User: The target is a transcription regulator PadR N-terminal domain-containing protein.

Target sequence: MSINKYFRHTPAFILLFLAQKPAYGALLFKRLDEEMPFNLIDTPALYRALNSLEKEGAIEAYWDTSEPGPAKKWYQITQKGMEKLSVLKQDIEKRKKDLDFFLETYGELQIWN

Starting minibinder: GIEETLRTLKALQDEMHSLEFQIAEAEARGEGESPLGRRLTSQYYDAASLFTPAWRRMRRQRAALQ

Co-folded model of the target and the binder:
Amino acid sequence: MSINKYFRHTPAFILLFLAQKPAYGALLFKRLDEEMPFNLIDTPALYRALNSLEKEGAIEAYWDTSEPGPAKKWYQITQKGMEKLSVLKQDIEKRKKDLDFFLETYGELQIWN
Amino acid sequence: GIEETLRTLKALQDEMHSLEFQIAEAEARGEGESPLGRRLTSQYYDAASLFTPAWRRMRRQRAALQ
């Protein structure tokens, strides 16, 4: 299903994982796809979000040439990124309340055979 | 099998890393939005679009070996 283009919380999960440790894009994708139960973020969406976060200063990059092959672009979260993460967490809390309301309301429906 | 899928993932990852560096070089020259910069960006996202399905295929193949 190609419903994943508009996953609104993509920046929040990126910043959350980078707040734990620096990573390059492929490493972030592997974590997202393995750790989230229902990951909706594909690699193009991830890289677009990384580019946007870097341009606004929420993350910063450094190049790693320590291994053979192409250099790796590592990202780390900035102080501005930590502030954005806090705001995004508050937004997630609000969205969770709406989803909890939906599930509770659905559970109050009469079951029909 | 899984060995071929792993080779595909490595090739895609290496290509994407190389394109990231070339894009950064073009941006440093003020050429990020030039025909060259746009071509590099297009190639980058084309490779990225192939990475997710290859990665998920690898995960399925890995799970089948359990």

All structures and binding effects here come from predictions, not laboratory tests.

The first candidate is F51K/R62H. In binder helix 2, F51 rests against target F29 and T43, while R62 has no steady partner. Is it predicted to bind worse than the start?

Model: Yes, far worse, with no reliable placement on the target. Lysine may put a charge where target F29 favors a hydrophobic neighbor.

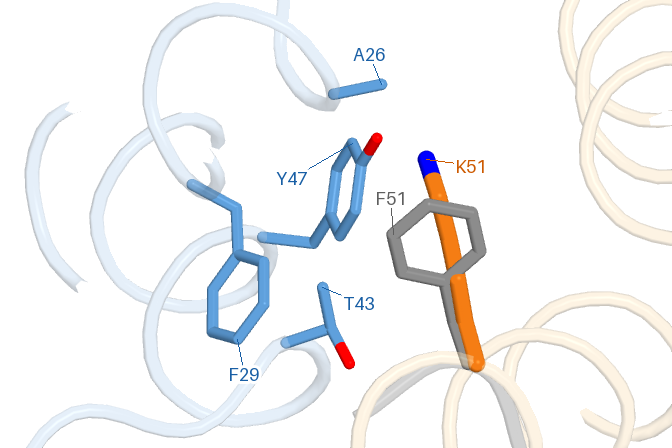
F51K overlaid on the earlier pose near target F29 and T43, with the old side chain gray, the new orange and target residues blue. Here and below, any dashes link polar atoms that lie close in one sampled model; the text counts only contacts that most of the models share.

User: Binder E20, in helix 1, grazes target W63 and Y75; binder T52 hydrogen-bonds to target T43. What is the net effect of E20F/T52F?

Model: A large predicted loss, leaving the pose uncertain. Phenylalanine cannot supply threonine's hydrogen bonds, though either replacement could be responsible.

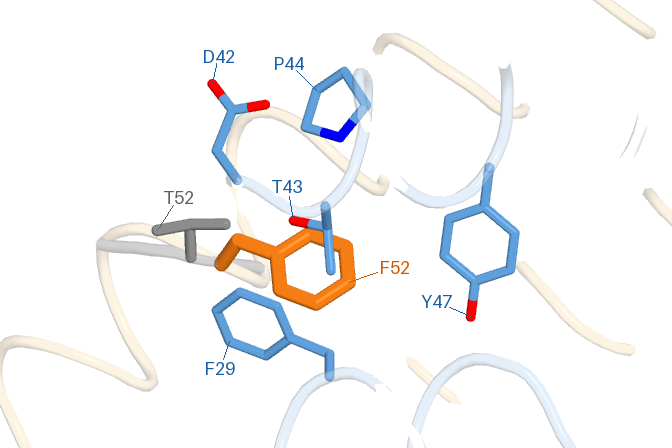
T52F overlaid on the earlier pose near target F29, D42 and T43.

User: Does F51L/T52E, changing both neighbors of target F29 and T43, undermine the starting design?

Model: Yes, predicted binding falls. Binder L51 keeps those partners, but E52 touches target I41 instead. Lost hydrogen bonds to target T43 probably matter.

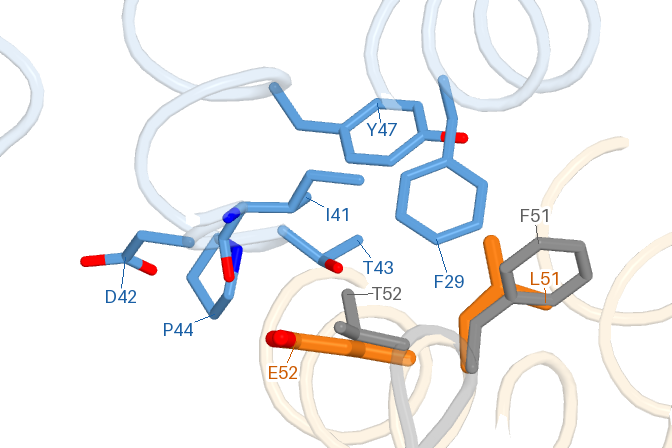
F51L/T52E beside target F29, I41 and T43.

User: Binder H17 lies against target Y24, P70 and K72; binder S49 skims target P44. Is H17A/S49A worse at binding?

Model: No, it is predicted to be better, becoming the best design so far. Both alanines hardly reach the target, so contacts don't explain the gain.

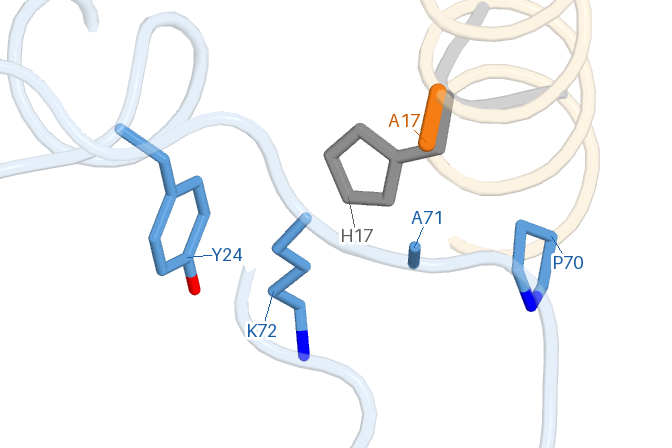
H17A beside target Y24, P70 and K72.

User: Binder Q13 touches target A26 and hydrogen-bonds to K30; binder A49 brushes target T43 and P44. What does adding Q13F/A49L do overall?

Model: Predicted binding drops sharply, and no convincing complex forms. Losing the hydrogen bond or crowding either site could explain it.

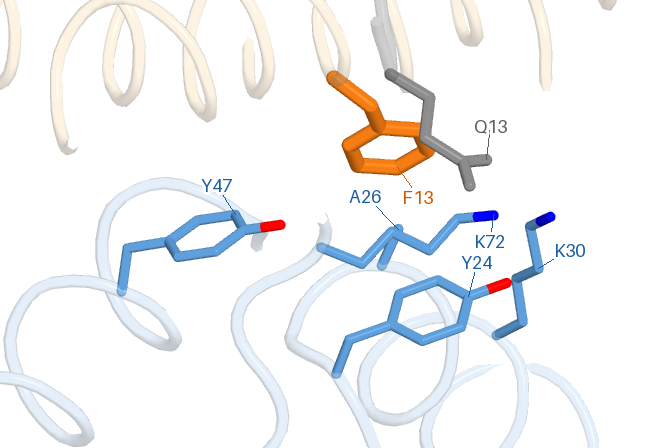
Q13F overlaid on the earlier pose near target A26 and K30.

User: Binder Y45 covers target P44, Y47 and R48. Binder R59 touches target E34 and bonds to D33's side chain and backbone. Does Y45E/R59H undermine that?

Model: Yes, modelled binding weakens. Binder E45 forms a salt bridge with target R48, while binder H59 retains only target E34. The new bridge apparently cannot repay the lost packing and bonds.

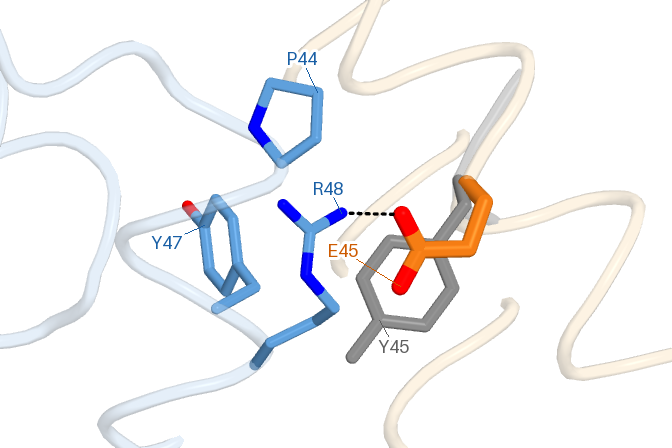
Y45E beside target P44, Y47 and R48.

User: Binder W55 spans target F29, K30, D33 and E34, hydrogen-bonding to D33. Is Y45E/W55M, which also removes that tyrosine, worse than the best design so far?

Model: Yes, far worse in the prediction, without a dependable pose. Removing both aromatic side chains likely strips too much packing from helix 2.

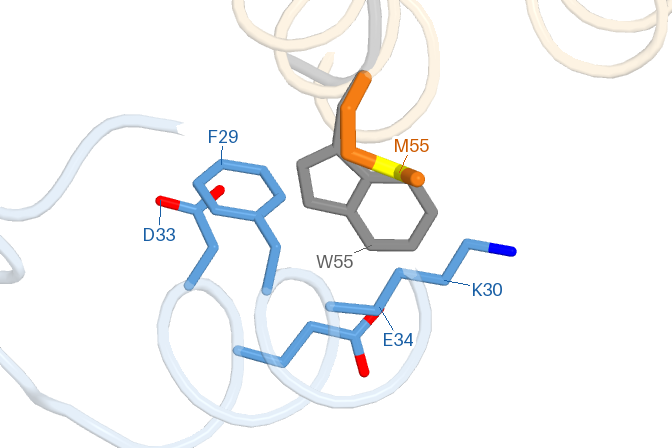
W55M overlaid on the earlier pose near target F29, K30, D33 and E34.

User: Binder A28 has no steady partner, and R56 forms a salt bridge with target D33. What is the net effect of A28Q/R56P?

Model: A large computed loss, with no clear docking. Proline cannot make the bridge and probably disrupts helix 2.

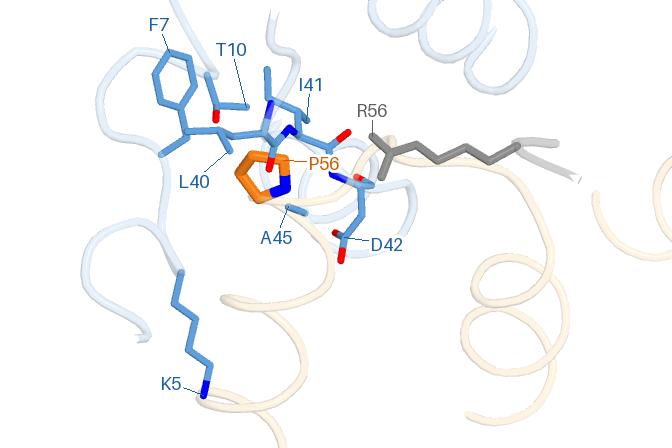
R56P overlaid on the earlier pose, with target residues including L40, I41 and D42.

User: Binder A48 nestles against target T43, P44 and Y47, its backbone hydrogen-bonding to T43. Binder E20 makes only glancing contact. Does E20Q/A48M undermine the fit?

Model: Yes, severely: the prediction finds no trustworthy arrangement. Methionine may be too large for alanine's space, though this pair cannot isolate that.

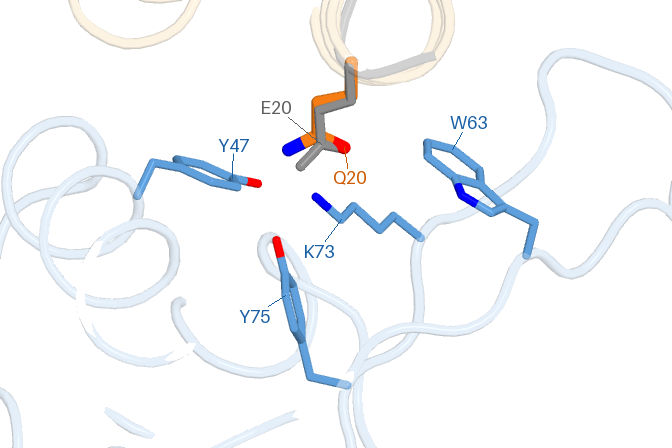
E20Q overlaid on the earlier pose near target W63, K73 and Y75.

User: At those same positions, is E20D/A48Q worse than the best design so far?

Model: Yes, predicted binding is far worse and the placement again unresolved. Glutamine also outgrows alanine, suggesting that helix 2 needs a close approach here.

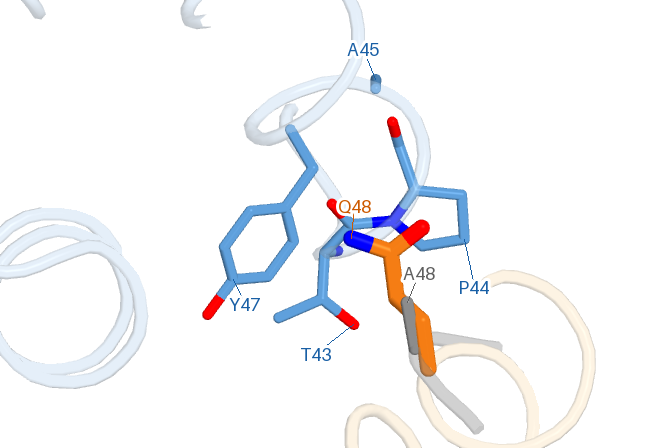
A48Q overlaid on the earlier pose near target T43, P44 and Y47.

User: Binder Q13 hydrogen-bonds to target K30, and binder R59 pairs with target D33. What is the net effect of Q13E/R59K?

Model: A predicted gain, so both replacements join H17A/S49A. Binder E13 keeps target A26 and forms a salt bridge with K30, while binder K59 preserves the bonds to target D33. The added charge pairing plausibly helps.

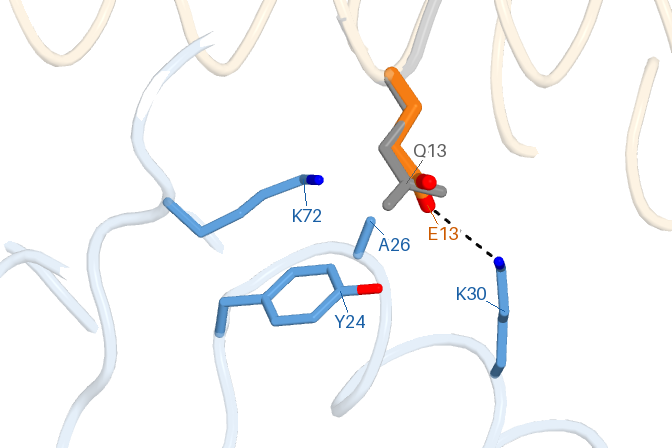
Q13E beside target A26 and K30.

User: Binder A17 now touches target P70 and K72, while binder R56 still pairs with target D33. Does A17I/R56L undermine this design?

Model: Yes, expected binding declines. Isoleucine keeps alanine's partners, but leucine scarcely reaches target D33, and binder K59 loses its bond to that residue's backbone. A looser hold there may be the cause.

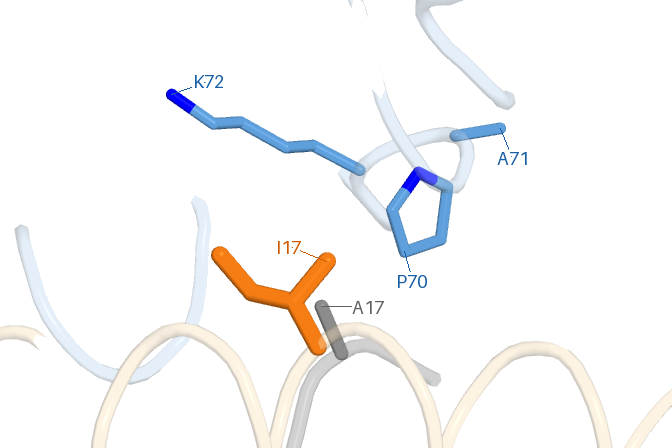
A17I beside target P70, A71 and K72.

User: Binder S18, like A17, rests on target P70. Is A17Y/S18L worse at binding?

Model: Yes, it is predicted to be worse. Tyrosine adds target Y24 to alanine's partners, but leucine only grazes P70. Larger side chains may fit this target loop less well.

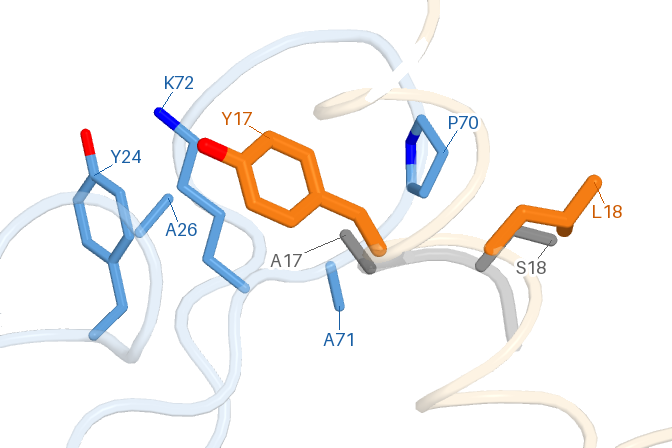
A17Y/S18L beside target Y24, P70 and K72.

User: Binder A48 sits against target T43, P44 and Y47, and binder R62 now forms a salt bridge with target E34. Where does A48L/R62K leave binding?

Model: Much weaker, by prediction. Leucine loses target P44 and the backbone bond to T43, while lysine finds no steady partner. Crowding and the missing bridge could both contribute.

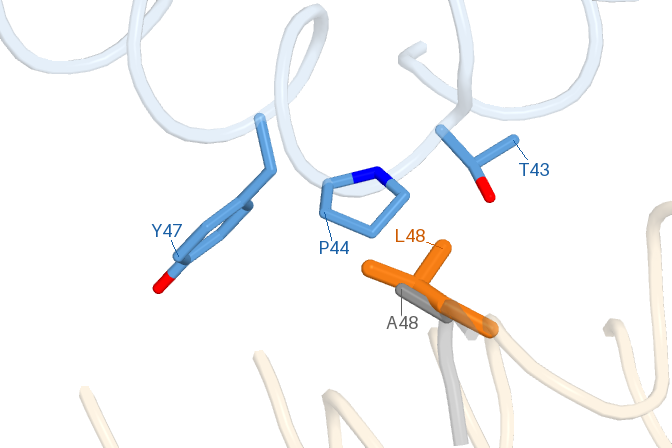
A48L beside target T43, P44 and Y47.

User: Binder E13 and R56 form salt bridges with target K30 and D33, respectively. Does E13S/R56Y undermine the best design so far?

Model: Yes, computed binding falls steeply. Serine makes no lasting contact; tyrosine touches target F29 and hydrogen-bonds to D33, seemingly a poor exchange for the charge pairs.

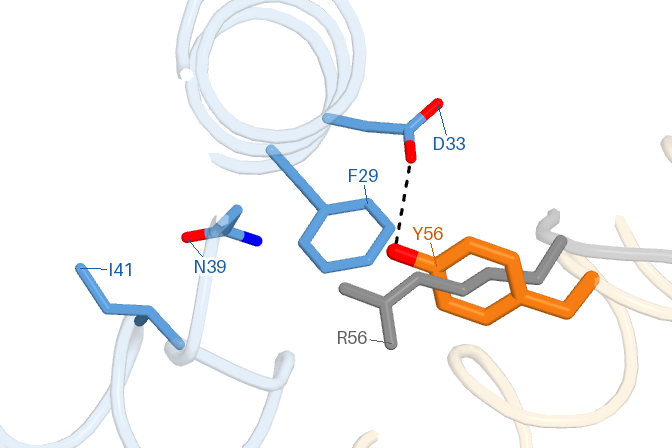
R56Y beside target F29 and D33.

User: Binder E20 skims target Y47, W63, K73 and Y75; binder F51 meets target F29 and T43. Is E20G/F51W worse at binding?

Model: Yes, far worse as modelled, with no reliable pose. Glycine may destabilize helix 1, and tryptophan may overfill phenylalanine's site.

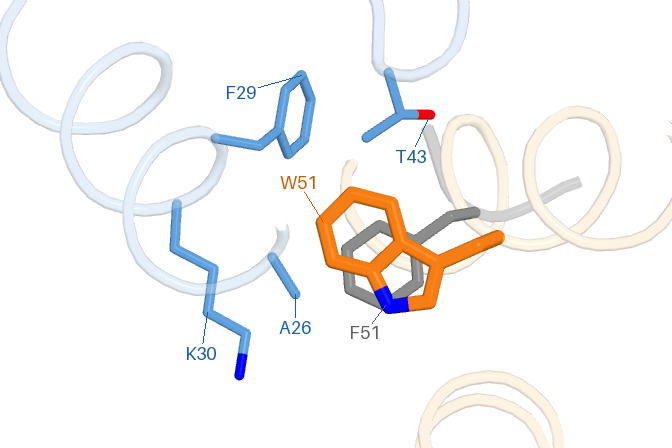
F51W overlaid on the earlier pose near target A26, F29 and T43.

User: Binder Y45 covers target P44, Y47 and R48, hydrogen-bonding to R48's backbone, while binder E20 remains loosely engaged. What is the net effect of E20Q/Y45M?

Model: A predicted gain, and both are kept. Binder Q20 lies against target W63 and K73 and hydrogen-bonds to Y75. Methionine retains tyrosine's packing partners, though binder A48 loses its backbone bond. Firmer contact with the target's strands may explain the gain, which also points to A48M as the likelier problem in E20Q/A48M.

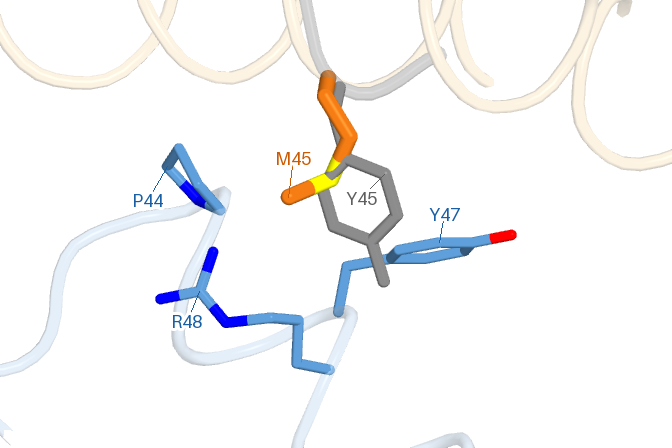
Y45M beside target P44, Y47 and R48.

User: Binder E13 now hydrogen-bonds to target Y24 besides engaging A26 and K30; binder A17 touches target P70. Does E13S/A17N undermine that?

Model: Yes, predicted binding is far weaker. Asparagine keeps target P70, but serine disengages. Both candidates containing E13S fare badly, suggesting the glutamate matters, though neither isolates it.

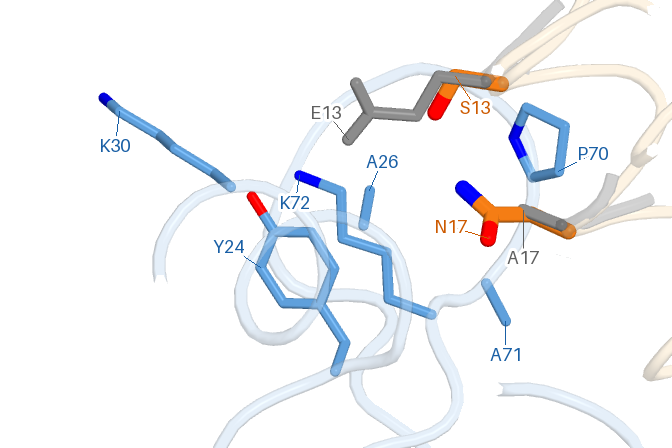
E13S/A17N beside target Y24, K30 and P70.

User: Which design is best overall?

Model: The one carrying Q13E/H17A/E20Q/Y45M/S49A/R59K. It is predicted to bind far better than the start, with a confidently modelled interface.

Its sequence: GIEETLRTLKALEDEMASLQFQIAEAEARGEGESPLGRRLTSQYMDAAALFTPAWRRMKRQRAALQ

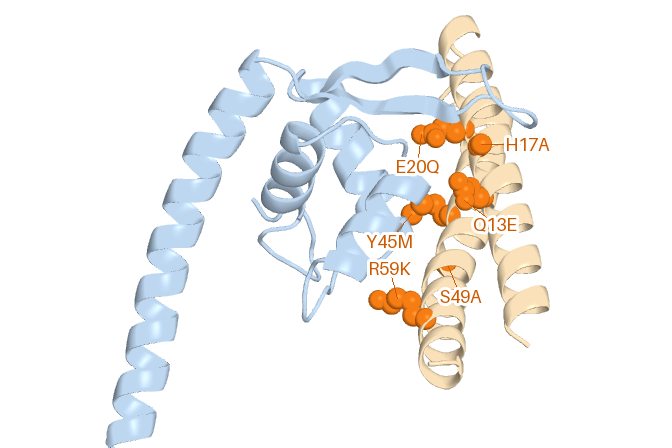
The final complex, with the target pale blue, the binder pale orange and side chains differing from the start as orange spheres.

User: What does this target want from a binder?

Model: On binder helix 2, the predictions favor aromatic F51 and W55 against target F29, and a threonine at 52 to hydrogen-bond with target T43. Binder Y44 and M45 supply hydrophobic packing around target Y47, beside a small alanine at binder position 48. Positive binder residues R56, K59 and R62 complement target D33 and E34.

On helix 1, they favor glutamate at 13 for target K30, small residues at 17 and 18 by target P70, and binder Q20 and F21 against target W63.

Because replacements come in pairs, individual effects are inferred, but the predictions argue against bulk at binder position 48, lysine or tryptophan at 51, losing the threonine at 52 or tryptophan at 55, breaking the salt bridges, and placing proline or glycine within the helices.